Interviewer: The feature that catches my eye on this target is a tryptophan beside a proline, exposed in a helix. The target is a DUF2255 family protein from Actinomycetes, and the binder is a nanobody. Here are the two chains.

Target: MTDWNEADLNRIGAAEELDLESERGDGTLRAPVTMWVVRAGDRLYVRSVKGTDGPWYRGTRSRHQGRVRAGGVRADVTFHDAAPNEYADVDAAYRTKYGRYPSIVEHVLTEQARASTLRLEPR

Starting nanobody: QVQLVESGGGSVQAGGSLRLSCAASGSKISGYTVAWFRQAPGKGREGVAVIFFDPSYADAVKGRFTISQDNAKNTLYLQMNSLKPEDTAMYYCAASDGSALFRLLFDPENQQYWGQGTQVTVSS

A model of the two together, with the target as the first chain:
């Protein structure tokens, strides 16, 4: 298990957007997809507004590994399914960071979106 | 991967109506944010209408165009009423993946999949 260094955690957590590339079964990277990213404590999370039906989320299911780019940081990561007891902190992080977009934030806080919550672990 | 095929374009007189269809295959359209773009001769592609969760429209088409999505048929539609000569363009169906950031919804550079387009010509 690898933790984010503080500089990367700050830069990625403060970035408005994150590009995510999931690995195919053969280890090659899929094209990057732009999404929101939030920091809760010393962890970083992403969600699909389309829930587990979202194509980028489904892409992570192949190998649970990939690459992210945000705030000038590029990192290889493992995608971990968040446990339901993490959802409240992640919800609060979305409200704080993106509260100026209340309609979109409402959609990332649905049960369907919550089910797609992934924690990014550097590797 | 999703493939998109537009149909329903044609020539109409000003004030007329057309309905465009975009048939999707290879993936469920419900997993994407889907939109209509158009390109007039000599111009870049511009966003016309998008479905994120609710429909949104470019100012030029508000009140005249209606975007809709039928997930059972895996098809996106654009109903175009009160057509004007300035609506003459090649119309494209587009799909994007991700958290569907609002600023990117109408940006052609952030669409991942495109159809080949269907021509709409509105004569005065």

How does the nanobody meet that tryptophan, and how firm is the evidence?

Designer: Both the structures and the binding outcomes we'll discuss are computed; nobody has measured any of them. Numbers run sequentially along each chain. In the starting model, Asp97 in the binder's CDR3 packs on target Val33, Pro55 and Trp56, and its side chain hydrogen-bonds to Trp56's backbone. Nearby, binder Tyr32 packs on Pro55, Phe52 and Phe53 cover target Val49, and Arg103 forms a salt bridge with target Glu17.

Interviewer: Would ordering G31W + D97V + Q112F give me a better binder than the starting reference?

Designer: No, a far worse binder is predicted. Gly31, in CDR1, had only light contacts around target Asp53 and Pro55, and Gln112, in CDR3, brushed Pro32 and Val33. The model can't place the variant reliably, so no new contacts can be trusted. One likely factor is that valine's side chain can't make Asp97's hydrogen bond to Trp56, though three swaps share the loss. The reference stays.

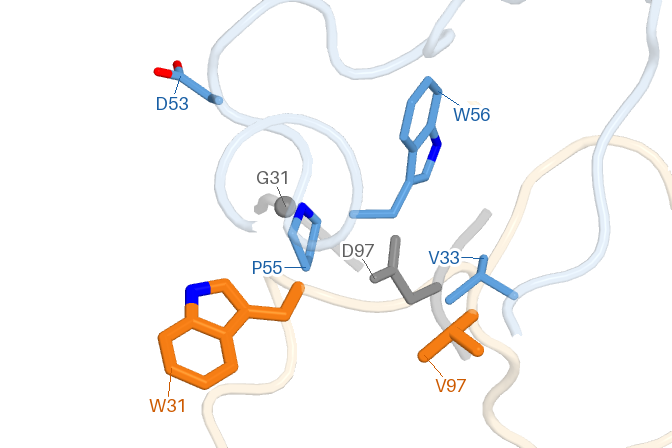
D97V and G31W near target Val33, Asp53, Pro55 and Trp56, with old side chains gray, new ones orange and target residues blue. Dashes in these pictures mark polar contacts in a single prediction; the text goes by what most predictions agree on, which may be fewer bonds.

Interviewer: Quick question: does F53V + D54E + Q112H make the binder bind the target better?

Designer: Yes, predicted binding goes up by a large margin. In CDR2, Phe53 packed on target Val49 and His107; Val53 keeps only His107. Glu54 now comes near Ser103 and His107, where Asp54 had no steady contact. His112 loses glutamine's light touches. These contacts don't explain so large a gain, and the swaps aren't separated. All three carry forward into the new reference.

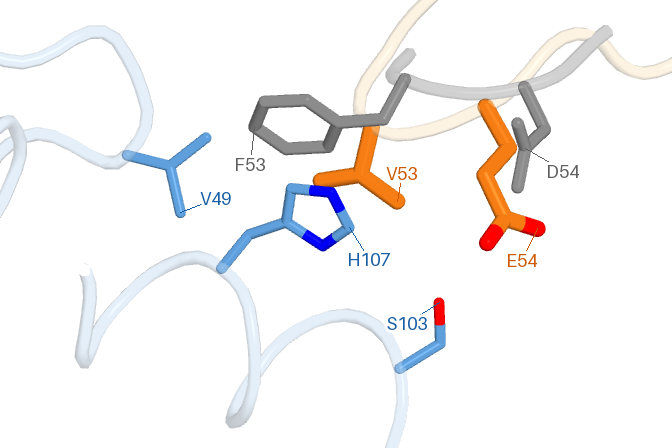
F53V and D54E beside target Val49, Ser103 and His107.

Interviewer: Quick sanity check on K28R + S30Y + G98A: gain, loss, or wash?

Designer: Loss, and a large one by prediction. Position 28, in CDR1, has no steady target contact before or after. Ser30, also in CDR1, hydrogen-bonds to target Asp53; Tyr30 packs on it instead. In CDR3, Ala98 loses glycine's light touch on Trp56 but stays near Val33 and Thr34. Losing the serine's hydrogen bond may contribute, but it seems too little to explain the whole drop. The reference is unchanged.

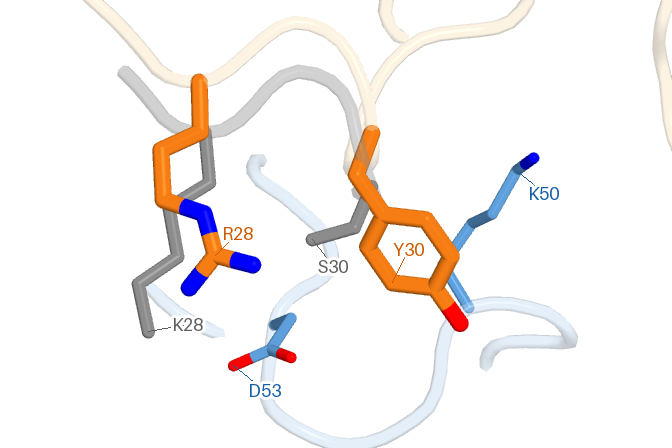
S30Y and K28R near target Lys50 and Asp53.

Interviewer: Answer with up, down, or flat: how does the G98S variant affect binding?

Designer: Down, the model predicts. Gly98 lightly touches target Val33, Thr34 and Trp56. Ser98 keeps the first two and loses the tryptophan, while its added hydroxyl finds no hydrogen bond. That light contact may matter, but the evidence is thin. Glycine stays in the reference.

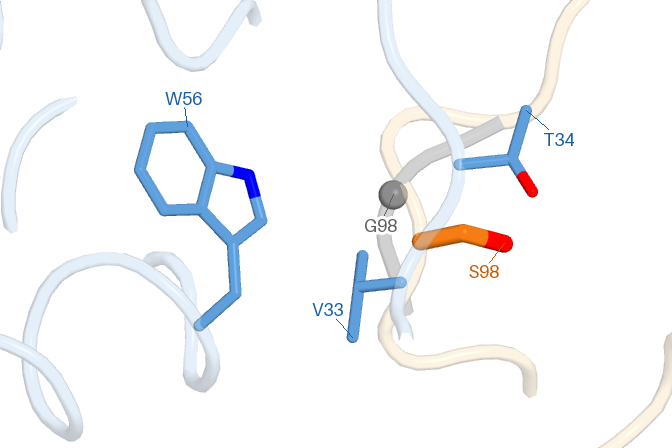
G98S beside target Val33, Thr34 and Trp56.

Interviewer: Could you advise me whether F52N + D97I + S99V weakens or strengthens the grip on the target?

Designer: It weakens it severely, according to the prediction, and the variant has no dependable modelled pose. In the reference, Phe52 packs on target Val49 and Ile104, Asp97 holds Pro55 and Trp56, and Ser99 pairs backbone to backbone with Thr34. Polar asparagine is probably a poor stand-in for phenylalanine against Val49 and Ile104, but the three swaps can't be told apart. None is kept.

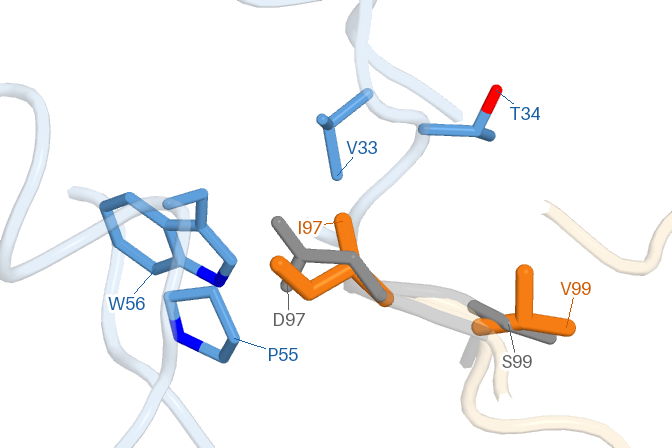
D97I and S99V, laid onto the earlier design's pose, near target Val33, Thr34, Pro55 and Trp56.

Interviewer: I'm planning to introduce S30R + G31R + L101K. What happens to binding?

Designer: Binding is predicted to decrease. Both new arginines form salt bridges with target Asp53, which sounds attractive. But Arg31 also sits close to target Arg58, and Lys101 packs on Thr34, giving up Leu101's packing on Glu17. Repulsion between the like-charged arginines may offset some of the gain. The reference holds.

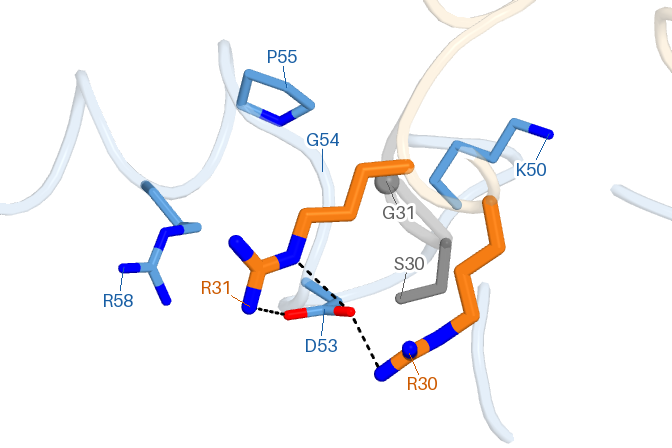
G31R and S30R around target Lys50, Asp53, Gly54, Pro55 and Arg58.

Interviewer: Would S30P + V53I + R103S be a better binder than the one I have now?

Designer: No, a worse binder is expected. Ile53 actually adds packing on target Val49 and Ile104 while keeping His107. Pro30 loses Ser30's hydrogen bond to Asp53 but makes one from its backbone to Lys50, and His112's side chain gains one to Pro32's backbone. Against that, Ser103 cannot replace Arg103's salt bridge with Glu17, which is a plausible cause of the loss. The reference stays as it was.

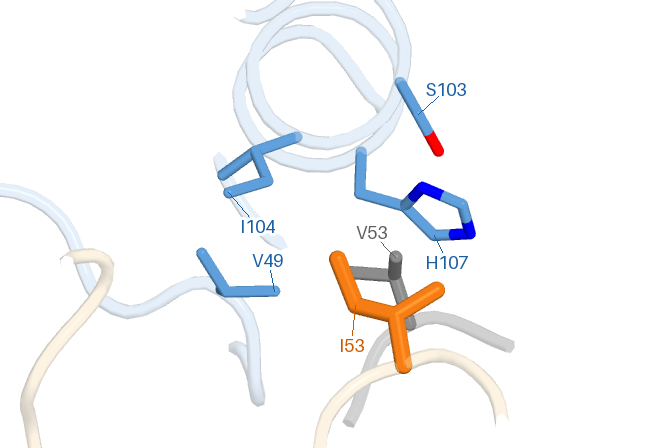
V53I beside target Val49, Ser103, Ile104 and His107.

Interviewer: Does V53I + D97S + A100I make the binder bind better?

Designer: No, it is predicted to bind far worse, again without a trustworthy pose. In the reference, Val53 packs on target His107, Asp97 on the Pro55 and Trp56 patch, and Ala100, in CDR3, on Trp36. Serine is shorter than aspartate and uncharged, so it may not hold Asp97's place. The bundle leaves that unproven, and the reference doesn't change.

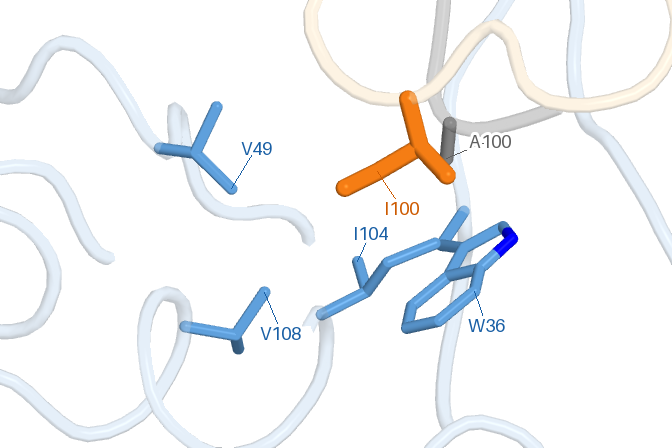
A100I near target Trp36, Val49, Ile104 and Val108.

Interviewer: Sanity check on G31A + Y32Q + L101N: gain, loss, or wash?

Designer: Loss, by prediction. Ala31 touches the target about as lightly as glycine did. Gln32 gives up Tyr32's packing on Pro55 and its backbone hydrogen bond to Lys50. Asn101 packs on Thr34 rather than Glu17, and unchanged Asp97 loses its contacts with Val33 and Trp56. New hydrogen bonds from Ser30 and His112 don't compensate. Losing the aromatic ring against Pro55 is a reasonable suspect. The reference remains.

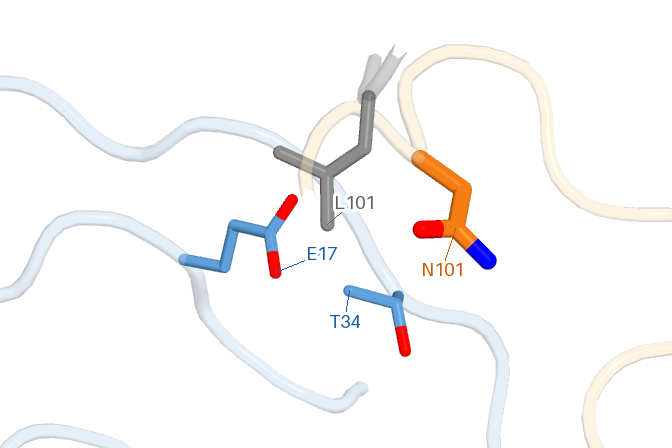
L101N near target Glu17 and Thr34.

Interviewer: Up, down, or flat: how does G31Y alone affect binding?

Designer: Flat, as predicted. Tyr31 gains plenty on paper: packing on target Asp53, Pro55 and Arg58, plus a hydrogen bond to Arg58. Meanwhile, Phe52 loses its backbone hydrogen bond to Lys50. The gain and the loss may roughly cancel. Gly31 stays in the reference.

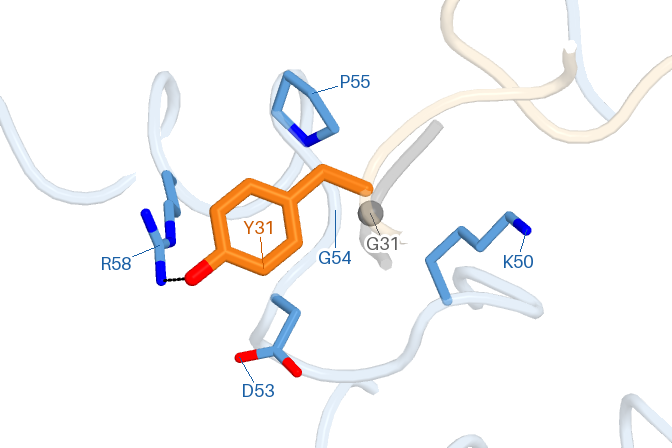
G31Y among target Lys50, Asp53, Gly54, Pro55 and Arg58.

Interviewer: And does T33Y weaken or strengthen the grip?

Designer: It weakens it greatly in the prediction, and here a single swap is responsible. Thr33, in CDR1, only grazes target Lys50, while Tyr33 packs on it. Ser30 gains a backbone hydrogen bond to Lys50 as Phe52 loses its own. The contacts alone don't account for the damage; tyrosine's much greater bulk may crowd the spot. Threonine stays.

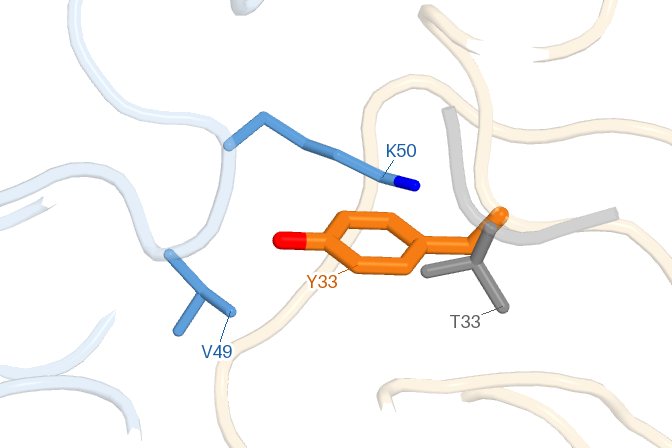
T33Y beside target Val49 and Lys50.

Interviewer: Suppose I introduce G31I + S99E + L104A. What happens to binding?

Designer: Binding is predicted to increase. Ile31 packs on target Pro55. Glu99 keeps the backbone pairing with Thr34, and its side chain adds hydrogen bonds to Ser48, Trp56 and Val49's backbone. Ala104 makes only light contacts. Asp97 loses its hydrogen bond to Trp56's backbone, so glutamate's new polar contacts may outweigh that. All three swaps carry forward as the new reference.

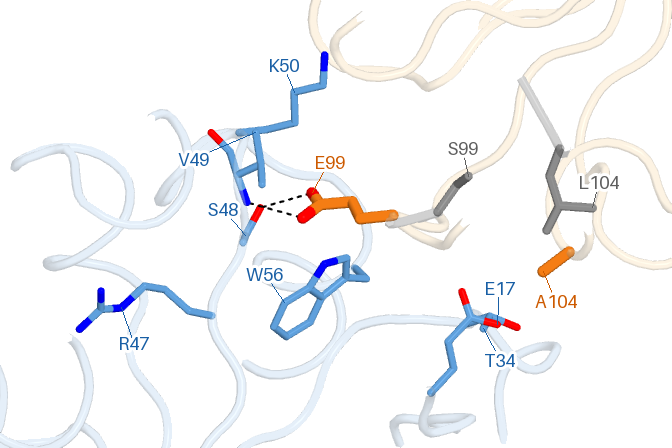
S99E and L104A near target Glu17, Thr34, Arg47, Ser48, Val49, Lys50 and Trp56.

Interviewer: Would putting serine back, E99S, give me a better binder than this reference?

Designer: No, a worse one is predicted. Ser99 still pairs through its backbone with target Thr34, and now Met35, but the side-chain contacts with Ser48, Val49 and Trp56 vanish. Asp97 recovers its hold on Val33 and Trp56, yet that isn't enough. With everything else fixed, the comparison favors Glu99, probably for its longer, charged side chain's polar contacts. Glutamate stays.

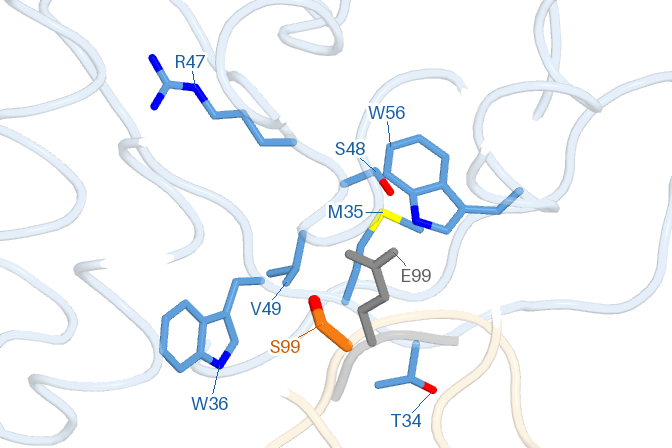
E99S near target Thr34, Met35, Trp36, Arg47, Ser48, Val49 and Trp56.

Interviewer: G98S failed against an earlier reference. Does it make this one bind better?

Designer: Yes, predicted binding goes up this time. Ser98's side chain now hydrogen-bonds to Thr34's backbone and packs on Thr34, and Asp97 regains packing on Val33. In the earlier setting, serine made no such bond, which may be why the same swap fares differently. Ser98 joins the reference.

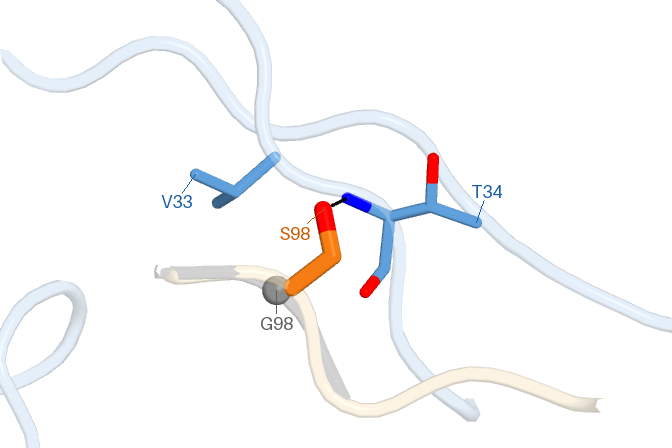
G98S beside target Val33 and Thr34.

Interviewer: Y32W + F52G + A104M: gain, loss, or wash?

Designer: Loss, the model says. Trp32 still packs on target Pro55, and Met104 touches Glu17 and Thr34 as lightly as alanine did. Gly52, however, drops Phe52's packing on Val49 and Ile104. Val53 gains Trp36, while Glu99 loses packing on Trp56 and Leu101 loses Trp36. Glycine has no side chain to fill phenylalanine's place, the likeliest reason. The reference stands.

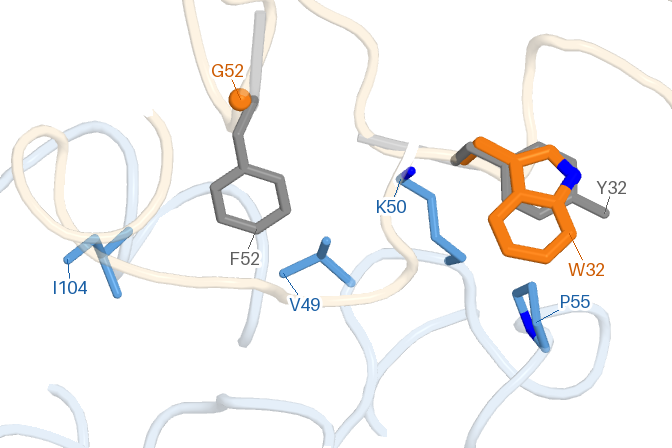
Y32W and F52G near target Val49, Lys50, Pro55 and Ile104.

Interviewer: Up, down, or flat for S30P + D97E + L101V?

Designer: Flat, by prediction. Pro30 keeps the backbone hydrogen bond to target Lys50, and Glu97 still packs on Val33 and Pro55. Val101 keeps its backbone hydrogen bond to Glu17 and packing on Trp36 and Tyr101, but loses packing on Glu16 and Glu17. These are conservative changes at 97 and 101, which may be why little shifts. The reference is kept.

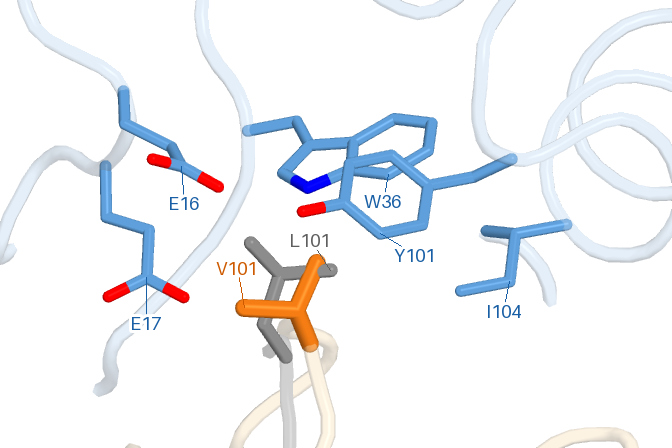
L101V near target Glu16, Glu17, Trp36, Tyr101 and Ile104.

Interviewer: So which design ends up best?

Designer: The reference carrying G31I, F53V, D54E, G98S, S99E, L104A and Q112H, predicted to bind far better than the start.

Best design: QVQLVESGGGSVQAGGSLRLSCAASGSKISIYTVAWFRQAPGKGREGVAVIFVEPSYADAVKGRFTISQDNAKNTLYLQMNSLKPEDTAMYYCAASDSEALFRALFDPENQHYWGQGTQVTVSS

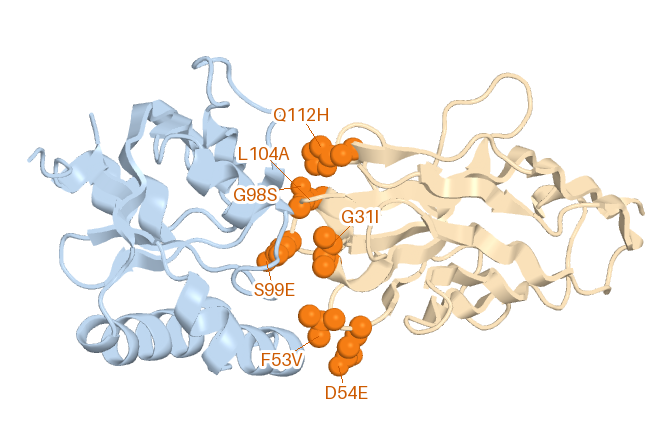
The whole final complex, target pale blue and binder pale orange, with side chains that differ from the start as orange spheres.

Interviewer: What does this target want from a binder, then?

Designer: The predictions most clearly favor a glutamate at 99, reaching target Ser48, Val49 and Trp56, because reversing it alone costs binding. Serine at 98 helps beside Thr34, but only in the later setting. Position 33 should stay small: tyrosine alone does great harm.

Other lessons are softer, since swaps came together. Position 97 seems to want an acid: valine, isoleucine and serine all appear in far weaker variants, while glutamate appears in a neutral one. Phenylalanine at 52 suits Val49 and Ile104; asparagine and glycine both accompany losses. Keep Tyr32 against Pro55, and a greasy side chain at 101, where valine is tolerated but lysine and asparagine accompany losses. Arg103 is worth keeping for its salt bridge to the acidic Glu16 and Glu17 pair.

At 31, isoleucine comes with a gain and tyrosine alone is neutral, so extra contact there isn't automatically useful. Avoid adding positive charge near Arg58, and don't count contacts as proof of better binding.